# Editing a minibinder against a cyanobacterial YbjN domain-containing protein

The target is a YbjN domain-containing protein from Cyanophyceae: MATNVDEIAKFLDNLGWEYQVEKEDERIVTGVEAENIEDFLIVVQLDEDGRFFRLFAPQVLAGVDEHPHKAAILQTMLAISWETKMLQWEYDPSDGEIRAIIEFPLEDSVLTEKQFNRCLTGLIQLVDGVAMPRLQHVMETGEDQGNVELGERLLLSIQEEAPGLLDLLEKAMEARKKRGRFPSD

The starting minibinder is: RRIRLIPEAQRVLRRYIRRVDALQRAHGGRLSDAHLDEVLDGFRDALLAIIRYDNAEDEEMYWFFKGDPDQ

The predicted pose of the binder on its target:
């Protein structure tokens, strides 16, 4: 009835994953062989006797508290959260640890296998494929260029499919600029 | 090296383009400030969807990030 680590372990078995159950802590630890970054841990934590579900990747970054590009890193983390769903970042100000996390209450409901799989694969693909390569660039340069290459691809597609659209967008931007950027109501 | 949007993102762009074309035809190419704002707001919405698809690289990952609207 209630969600417990044995149920989540079964979900991981169905995926063919290896993992370590820490039953006394109601926790499971597993690992990810990443494609774009260093391998990282995934932790499943059940709190409140299975009434609260937490899924997180600890230490995806460390030392951010003293990083010379700290402000840009934190700003980019928020931008990524705006551009995606479910992902939350946790920043520990005492040592600069960043963790990526998905968490929510279950209360009297149970976590389904589809919910778990969506959270697990989504967290991993977002961290490994999207967020960390972008954040590593910001750490090295202080600048977030995550949308520049997409902008170039989009411009090429517009020129091919609707060459007049750019002129219309420019006209619309000028008209809005003259009105001081408030809605056209 | 990739110079094109992935197919899912391309579909979002084409749908937006068709909506703009329909708006222009409905008004004989004479768009008011309100219509121009609709064009801009629609572009912003299309752009966000395109970003989310491109981050996912396919439609299945897109629903992980955004969630299936039908549930």
């Amino acid at each position: 009835m209630a969600t417990n680590v044995d149920e989540i372990a079964k979900f991981l078995d169905n995926l063919g994953w290896e993992y370590q159950v820490e039953k006394e802590d109601e926790r499971i630890v597993t690992g990810v062989e990443a494609e774009n970054i260093e391998d990282f841990l995934i932790v499943v934590q059940l709190d409140e006797d299975g009434r609260f579900f937490r899924l997180f990747a600890p230490q995806v970054l460390a030392g951010v508290d003293e990083h010379p590009h700290k402000a840009a890193i934190l700003q980019t983390m928020l931008a990524i959260s705006w551009e995606t769903k479910m992902l939350q970042w946790e920043y520990d100000p005492s040592d600069g640890e960043i963790r990526a996390i998905i968490e929510f209450p279950l209360e009297d409901s149970v976590l389904t296998e589809k919910q778990f799989n969506r959270c697990l694969t989504g967290l991993i693909q977002l961290v490994d494929g999207v967020a960390m390569p972008r954040l590593q660039h910001v750490m090295e340069t202080g600048e977030d260029q995550g949308n520049v290459e997409l902008g170039e691809r989009l411009l090429l597609s517009i020129q091919e499919e609707a060459p007049g659209l750019l002129d219309l967008l420019e006209k619309a931007m000028e008209a809005r600029k003259k009105r001081g950027r408030f809605p056209s109501d | 090296r990739r110079i094109r949007l992935i197919p899912e993102a391309q579909r979002v762009l084409r749908r937006y383009i068709r909506r703009v074309d329909a708006l222009q035809r409905a008004h004989g190419g004479r768009l008011s400030d309100a219509h121009l704002d609709e064009v801009l707001d629609g572009f912003r919405d299309a752009l966000l969807a395109i970003i989310r698809y491109d981050n996912a690289e396919d439609e299945e990952m897109y629903w992980f990030f955004k969630g299936d609207p039908d549930q």

Nothing here is measured in a lab; every structure and every effect on binding is a computed prediction.

## Round 1: D54→E

Binder D54, in helix 2, rests on target L150 and forms a salt bridge with R153. Does D54→E gain or lose affinity relative to the starting design? It is predicted to gain, and becomes the parent, the design that further edits build on.

E54 keeps both contacts, while binder R4 trades its salt bridge with target E160 for a backbone hydrogen bond to R153. Glutamate's extra carbon may let the same charge reach R153 more comfortably.

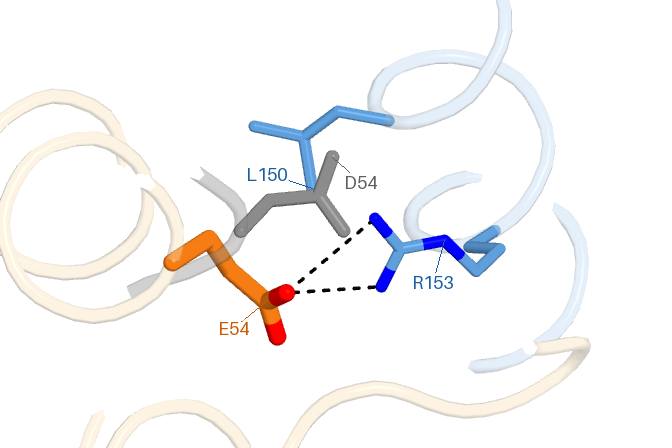
D54→E beside target L150 and R153, with the old side chain gray, the new one orange and target residues blue. Each close-up shows one of several predicted models, with close polar atoms joined by dashes; a bond that most other predictions lack is treated as absent in the text.

## Round 2: L40→T + G67→V + Q71→T

Binder L40, in helix 2, lies against target A172, M173 and R176. In the tail, G67 has no steady partner and Q71 grazes target E18. With these edits, is binding predicted to drop? Yes, and the parent stays.

T40 still touches A172 and M173 and hydrogen-bonds to R176, while V67 and T71 make no lasting contact. The binder shifts, possibly because threonine fills the site less well, though the tail edits could contribute.

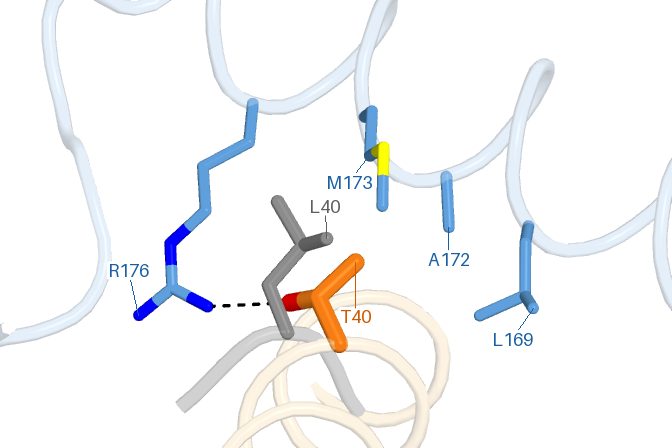
L40→T among target L169, A172, M173 and R176.

## Round 3: I3→E + I6→L + A9→S

In the binder's opening loop, I3 brushes target R153 and L156. I6, and A9 in helix 1, have no steady partners. Does this trio hold the target more firmly than the parent? Yes, far more firmly in the prediction, so it becomes the new parent.

The edited residues gain no contacts, but the binder repositions. Its R4 recovers the salt bridge to target E160, L47 meets target W82, and W63 makes a backbone hydrogen bond to target K85. An acid near R153 may help, but no single edit can take the credit.

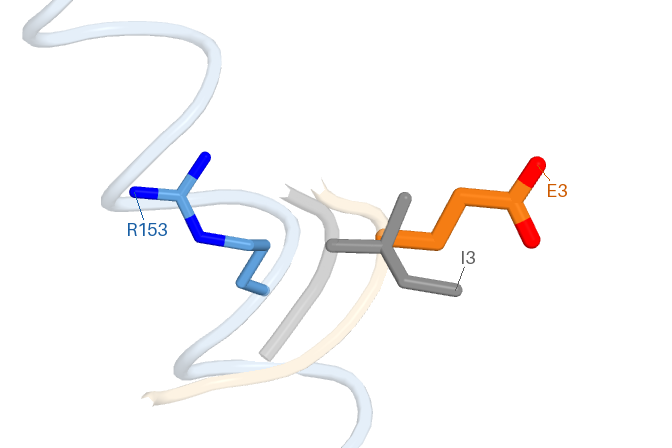
I3→E near target R153, with the old binder overlaid on the new pose.

## Round 4: R2→Q + E3→I + F64→S

Binder R2 lies against target R153 despite their like charges, and E3 skims R153 and L156. F64, in helix 3, covers target T121, G122, Q125 and L126 and pairs backbones with K85. What happens to binding? It likely falls steeply, so the parent stands.

Q2 and I3 lose touch, and in a shifted pose S64 only grazes target V32 and E33. Losing the broadly packed ring is a plausible cause, though E3→I also undoes part of round 3.

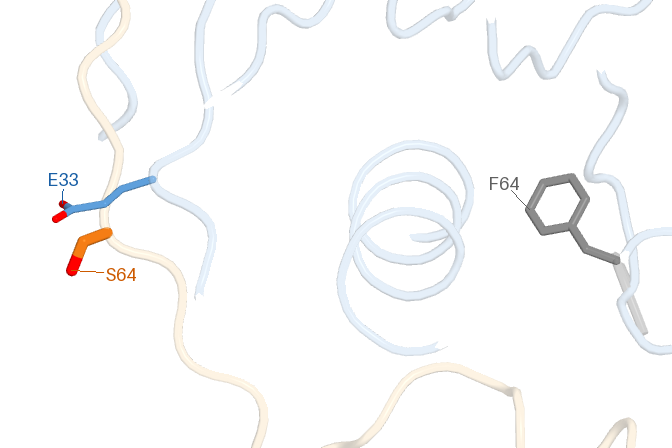
F64→S near target E33.

## Round 5: E3→W

Binder E3 makes only glancing contact with target R153 and L156. Does binding get better or worse with tryptophan here? Much worse, most likely, and the edit is dropped.

W3 settles on L156, but the binder's R1 stops packing on target E149, and its F64 leaves T121. The ring may disturb the loop, or the acid may matter more than its contacts suggest.

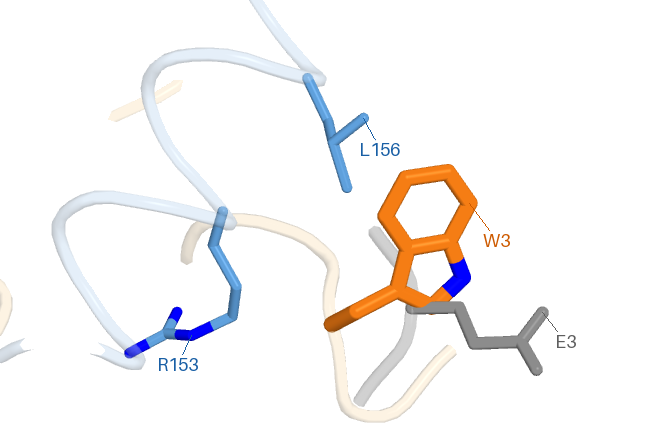
E3→W beside target R153 and L156.

## Round 6: L48→S

Binder L48, in helix 2, leans on target W82. Does L48→S gain or lose affinity? The predicted loss is large, and the parent keeps its leucine.

S48 has no steady contact, and neighboring L47 also lets go of W82. Serine is probably too small and polar to cover the indole ring.

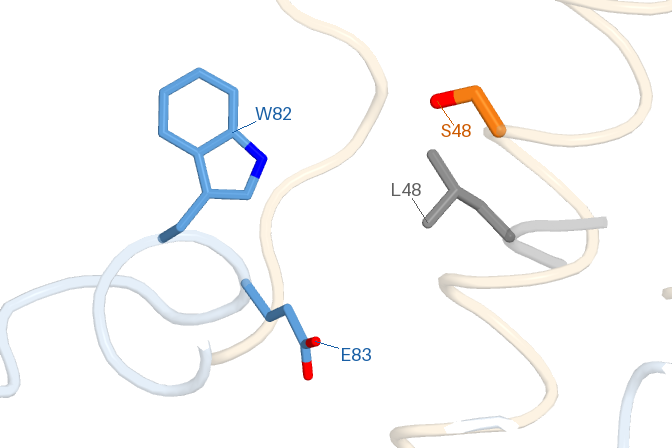
L48→S near target W82 and E83.

## Round 7: E3→Y + D33→R + I51→T

Binder E3 grazes target R153 and L156. In helix 2, D33 forms a salt bridge with target R179, and I51 touches W82 and E83. Should we expect binding to drop? Yes, a steep drop is predicted, so the parent remains.

Y3 still only grazes, R33 loses the salt bridge, and T51 trades target W82 for L150 as the binder moves. A positive charge beside R179 and thinner cover on W82 could both hurt.

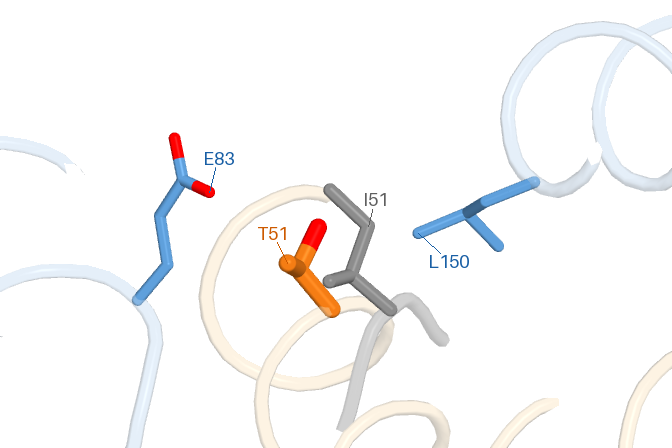
I51→T beside target E83 and L150.

## Round 8: R2→E + F43→I + K66→N

Binder R2 sits against target R153, and F43 in helix 2 against L169. K66, in the tail, runs along target W82 to K85 and hydrogen-bonds to the backbone of S81, W82 and T84. Is the target held more firmly after these edits? No, far less firmly by prediction, and none is kept.

E2 finds no partner, I43 retains L169, and N66 merely brushes target R118. Asparagine probably lacks the reach and charge for lysine's network, though the other edits may share the blame.

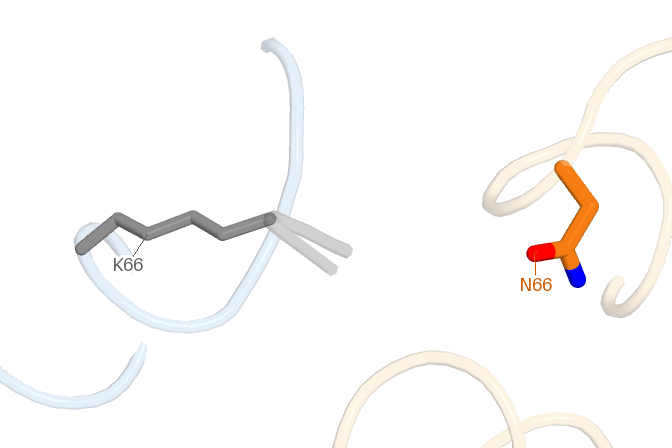
K66→N, with no target residue close enough to draw.

## Round 9: R2→Y + L36→Y + F64→Y

Binder R2 touches target R153, and L36 in helix 2 touches K171 and A172. F64 spans the target's T121–L126 patch. What do three tyrosines do to binding? It likely goes down sharply, leaving the parent in place.

Y2 reaches target L156 and E160, and Y36 adds L168 and A175, but Y64 loses its site as the pose changes. That snug patch may have no room for a hydroxyl, although this round cannot isolate it.

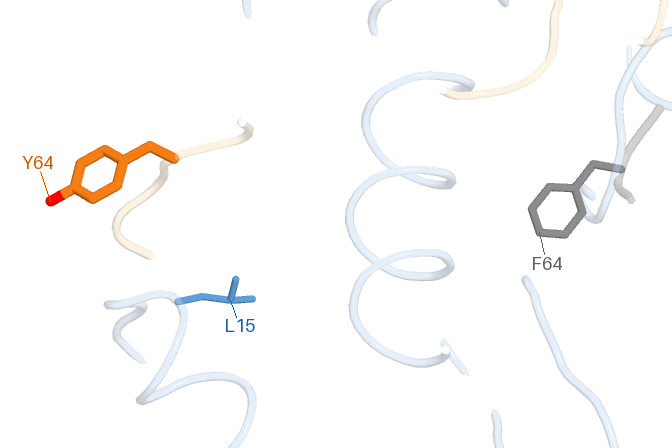
F64→Y near target L15.

## Round 10: R1→E + L13→Q + D37→S

Binder R1 forms a salt bridge with target E149, and D37 in helix 2 does so with R176 and R179. L13, in helix 1, nestles against target L154, S157 and I158. Is binding better or worse? Most likely far worse, so the parent carries on.

E1 disengages, Q13 hydrogen-bonds to S157 but loses I158, and S37 keeps only hydrogen bonds to R176. These polar contacts seem poor substitutes for matched charges and hydrophobic packing.

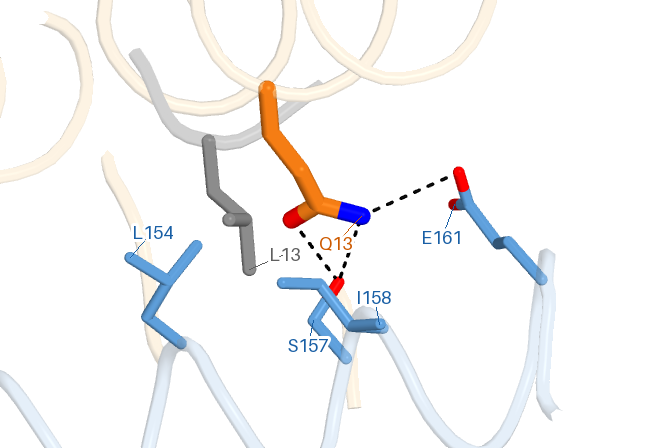
L13→Q among target L154, S157, I158 and E161.

## Round 11: E54→I

Binder E54 rests on target L150 and pairs with R153. Does isoleucine gain or lose affinity here? It is predicted to lose a great deal, and E54 stays.

I54 keeps L150 but cannot form the salt bridge. The binder shifts, and its R4 loses target E160 too. Together with round 1, this suggests the site needs negative charge as well as length.

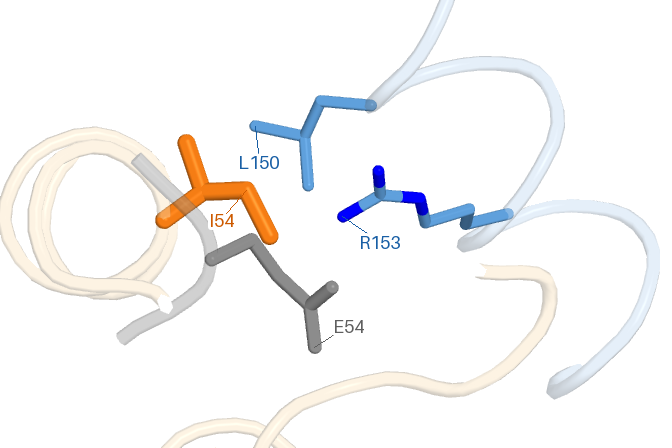
E54→I beside target L150 and R153.

## Round 12: I17→F + L40→K + E54→D

Binder I17, in helix 1, touches target E161 and A162. L40 covers target A172, M173 and R176, and E54 pairs with R153. With all three changed, is binding predicted to fall? Yes, heavily, and the parent is unchanged.

F17 adds target I158 and L165, but binder L13 loses S157 and I158, perhaps crowded out. K40 leaves A172 and puts a positive charge beside R176. D54 keeps its contacts but reverses round 1's predicted gain.

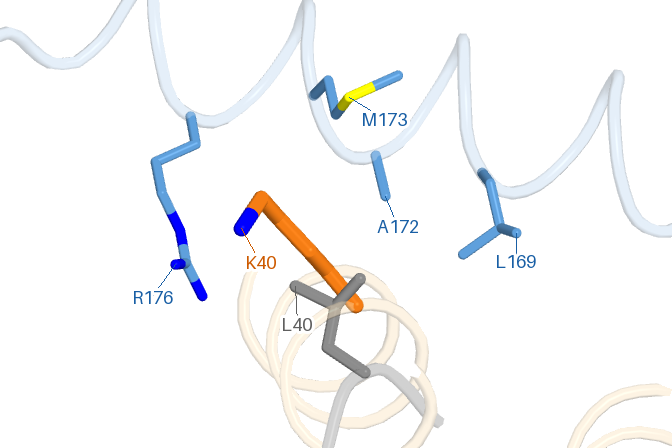
L40→K among target L169, A172, M173 and R176.

## Round 13: Q10→E

Binder Q10, in helix 1, hydrogen-bonds to target S157. Does glutamate make for a firmer hold? No, the modelled hold is much weaker, so Q10 stays.

E10 preserves the hydrogen bond but sits close to target E161. The pose shifts, and binder W63 and F64 lose their backbone bonds to target K85. Since the side chain's shape barely changes, charge repulsion is the likely culprit.

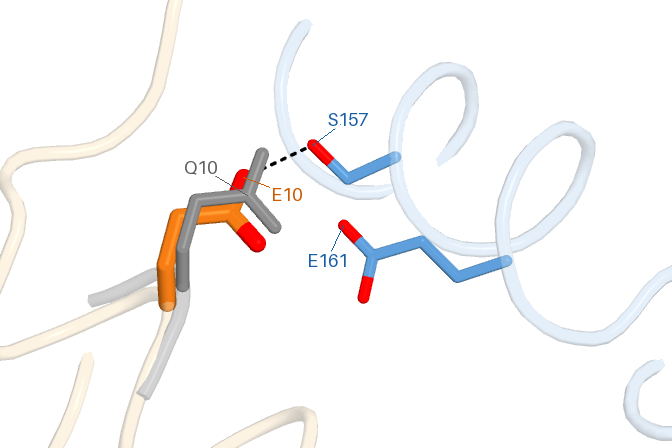
Q10→E beside target S157 and E161.

## Round 14: R4→L

Binder R4, in the opening loop, forms a salt bridge with target E160. What happens to binding with leucine instead? It likely drops a long way, and the edit is set aside.

In a shifted pose, L4 lies on target L156 and S157 and makes a backbone hydrogen bond to R153. That packing apparently cannot replace the charge pair, which may steady the loop.

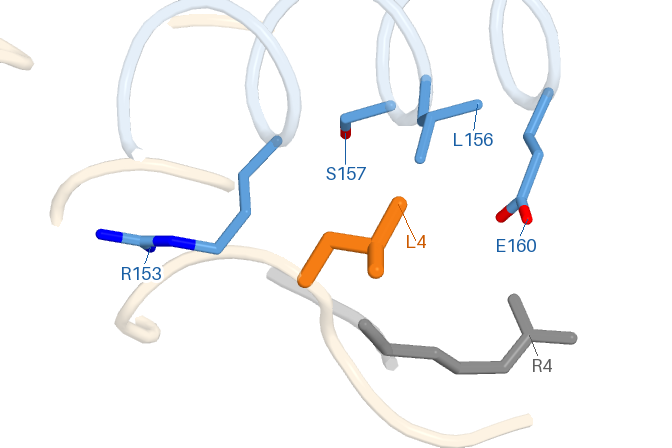
R4→L among target R153, L156, S157 and E160.

## Round 15: R44→V

Binder R44, in helix 2, lies against target W82. Does binding improve or suffer with valine in its place? It suffers badly, the prediction says, so the parent keeps R44.

V44 makes no steady contact, and binder L47 and L48 lose W82 as well. A long, positive side chain suits an aromatic ring and may hold this cluster together.

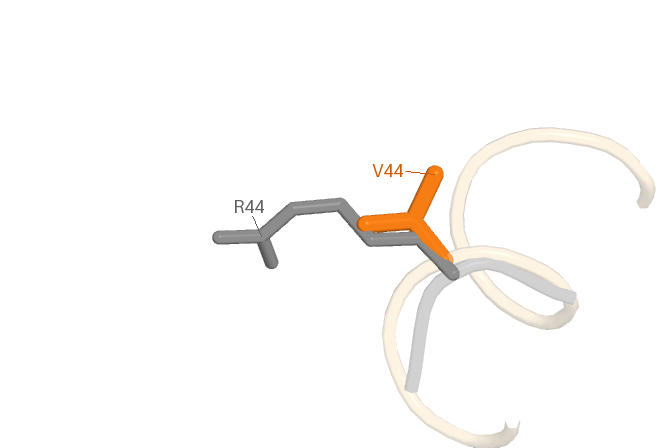
R44→V, with no target residue close enough to draw.

## Round 16: L5→F

Binder L5, in the opening loop, tucks against target R153 and L154. Does L5→F gain or lose affinity? A large loss is predicted, and L5 remains.

F5 adds target L150, but the binder moves and its Q10 loses the hydrogen bond to target S157. The ring may be too bulky to fit without displacing its neighbors.

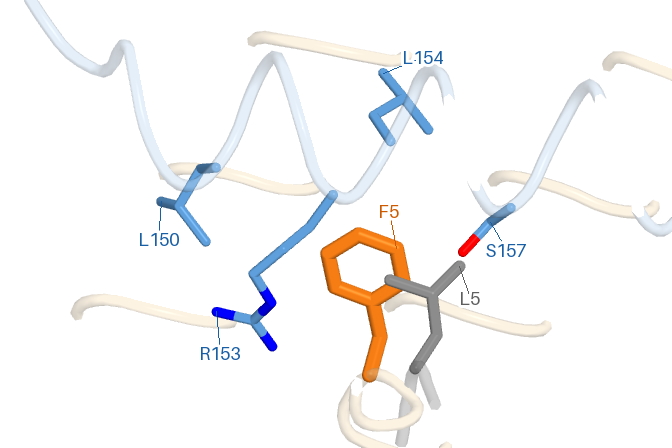
L5→F among target L150, R153, L154 and S157.

## Round 17: E3→P + R44→K + M61→L

Binder E3 skims target R153 and L156, R44 lies on W82, and M61 in helix 3 touches Q125. Is binding expected to drop with these edits? Yes, it is predicted to weaken, and the parent holds.

K44 retains W82, unlike valine, which may explain the milder setback. P3 and L61 have no steady partners, and the three effects cannot be separated.

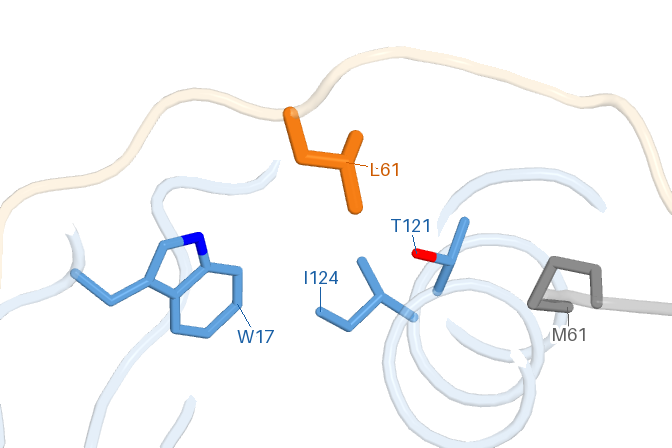
M61→L near target W17, T121 and I124.

## Round 18: L40→V + D41→H + F43→T

In helix 2, binder L40 covers target A172, M173 and R176, D41 forms a salt bridge with R176, and F43 touches L169. Is the target bound more firmly after these edits? No, far less firmly in the model, so the parent stays.

V40 loses A172, H41 loses the salt bridge, and T43 keeps L169 in a shifted pose. Smaller side chains and a missing charge probably loosen the helix's grip.

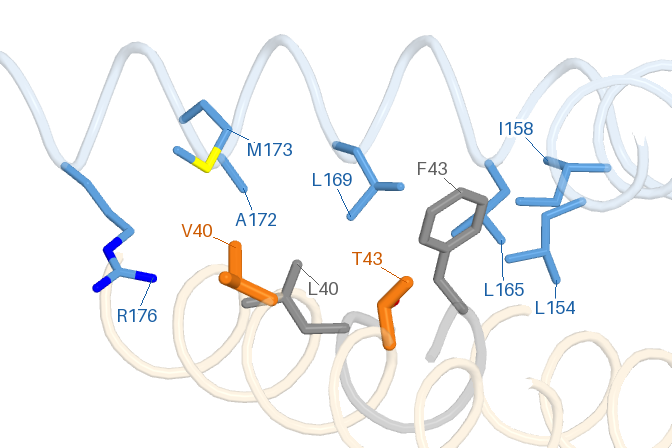
L40→V and F43→T among target residues including L169, A172, M173 and R176.

## The resulting design

The best design comes from round 3 and carries I3→E + I6→L + A9→S + D54→E. Its interface is modelled with confidence, and it is predicted to bind far better than the start.

Its sequence is: RRERLLPESQRVLRRYIRRVDALQRAHGGRLSDAHLDEVLDGFRDALLAIIRYENAEDEEMYWFFKGDPDQ

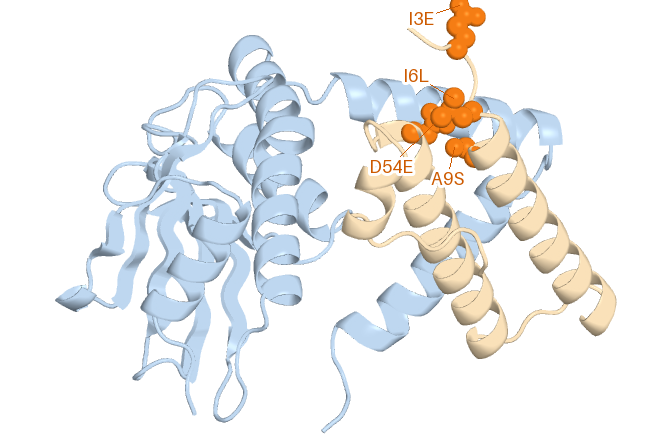
The whole final complex, with the target pale blue, the binder pale orange and the changed side chains as orange spheres.

## What this target wants

Along the target's helical stretch from E149 to R179, the predictions favor matched charges. Single edits support binder glutamate at 54 for target R153, arginine at 4 for E160, and neutral glutamine at 10, where an acid would face E161. Binder R1 and R14 pair with target E149 and E161, and D33, D37 and D41 with R176 or R179, though none is tested alone.

The predictions also favor well-fitted packing. Target W82 calls for a long, positive side chain at binder position 44 and leucine at 48, supported by L47 and I51. Target L154 prefers leucine to phenylalanine at binder position 5. Evidence from combined edits favors keeping binder L13, L40 and F43 on the hydrophobic helical surface, F64 on the T121–L126 patch, and K66 on the S81–K85 backbone. Every variant that replaces binder E3 fares worse, despite its light contact.

The changes to avoid are shrinking the side chains around target W82, breaking salt bridges and adding bulk to the binder's opening loop. In these predictions, an extra contact at the edited residue often comes with losses elsewhere and a weaker design.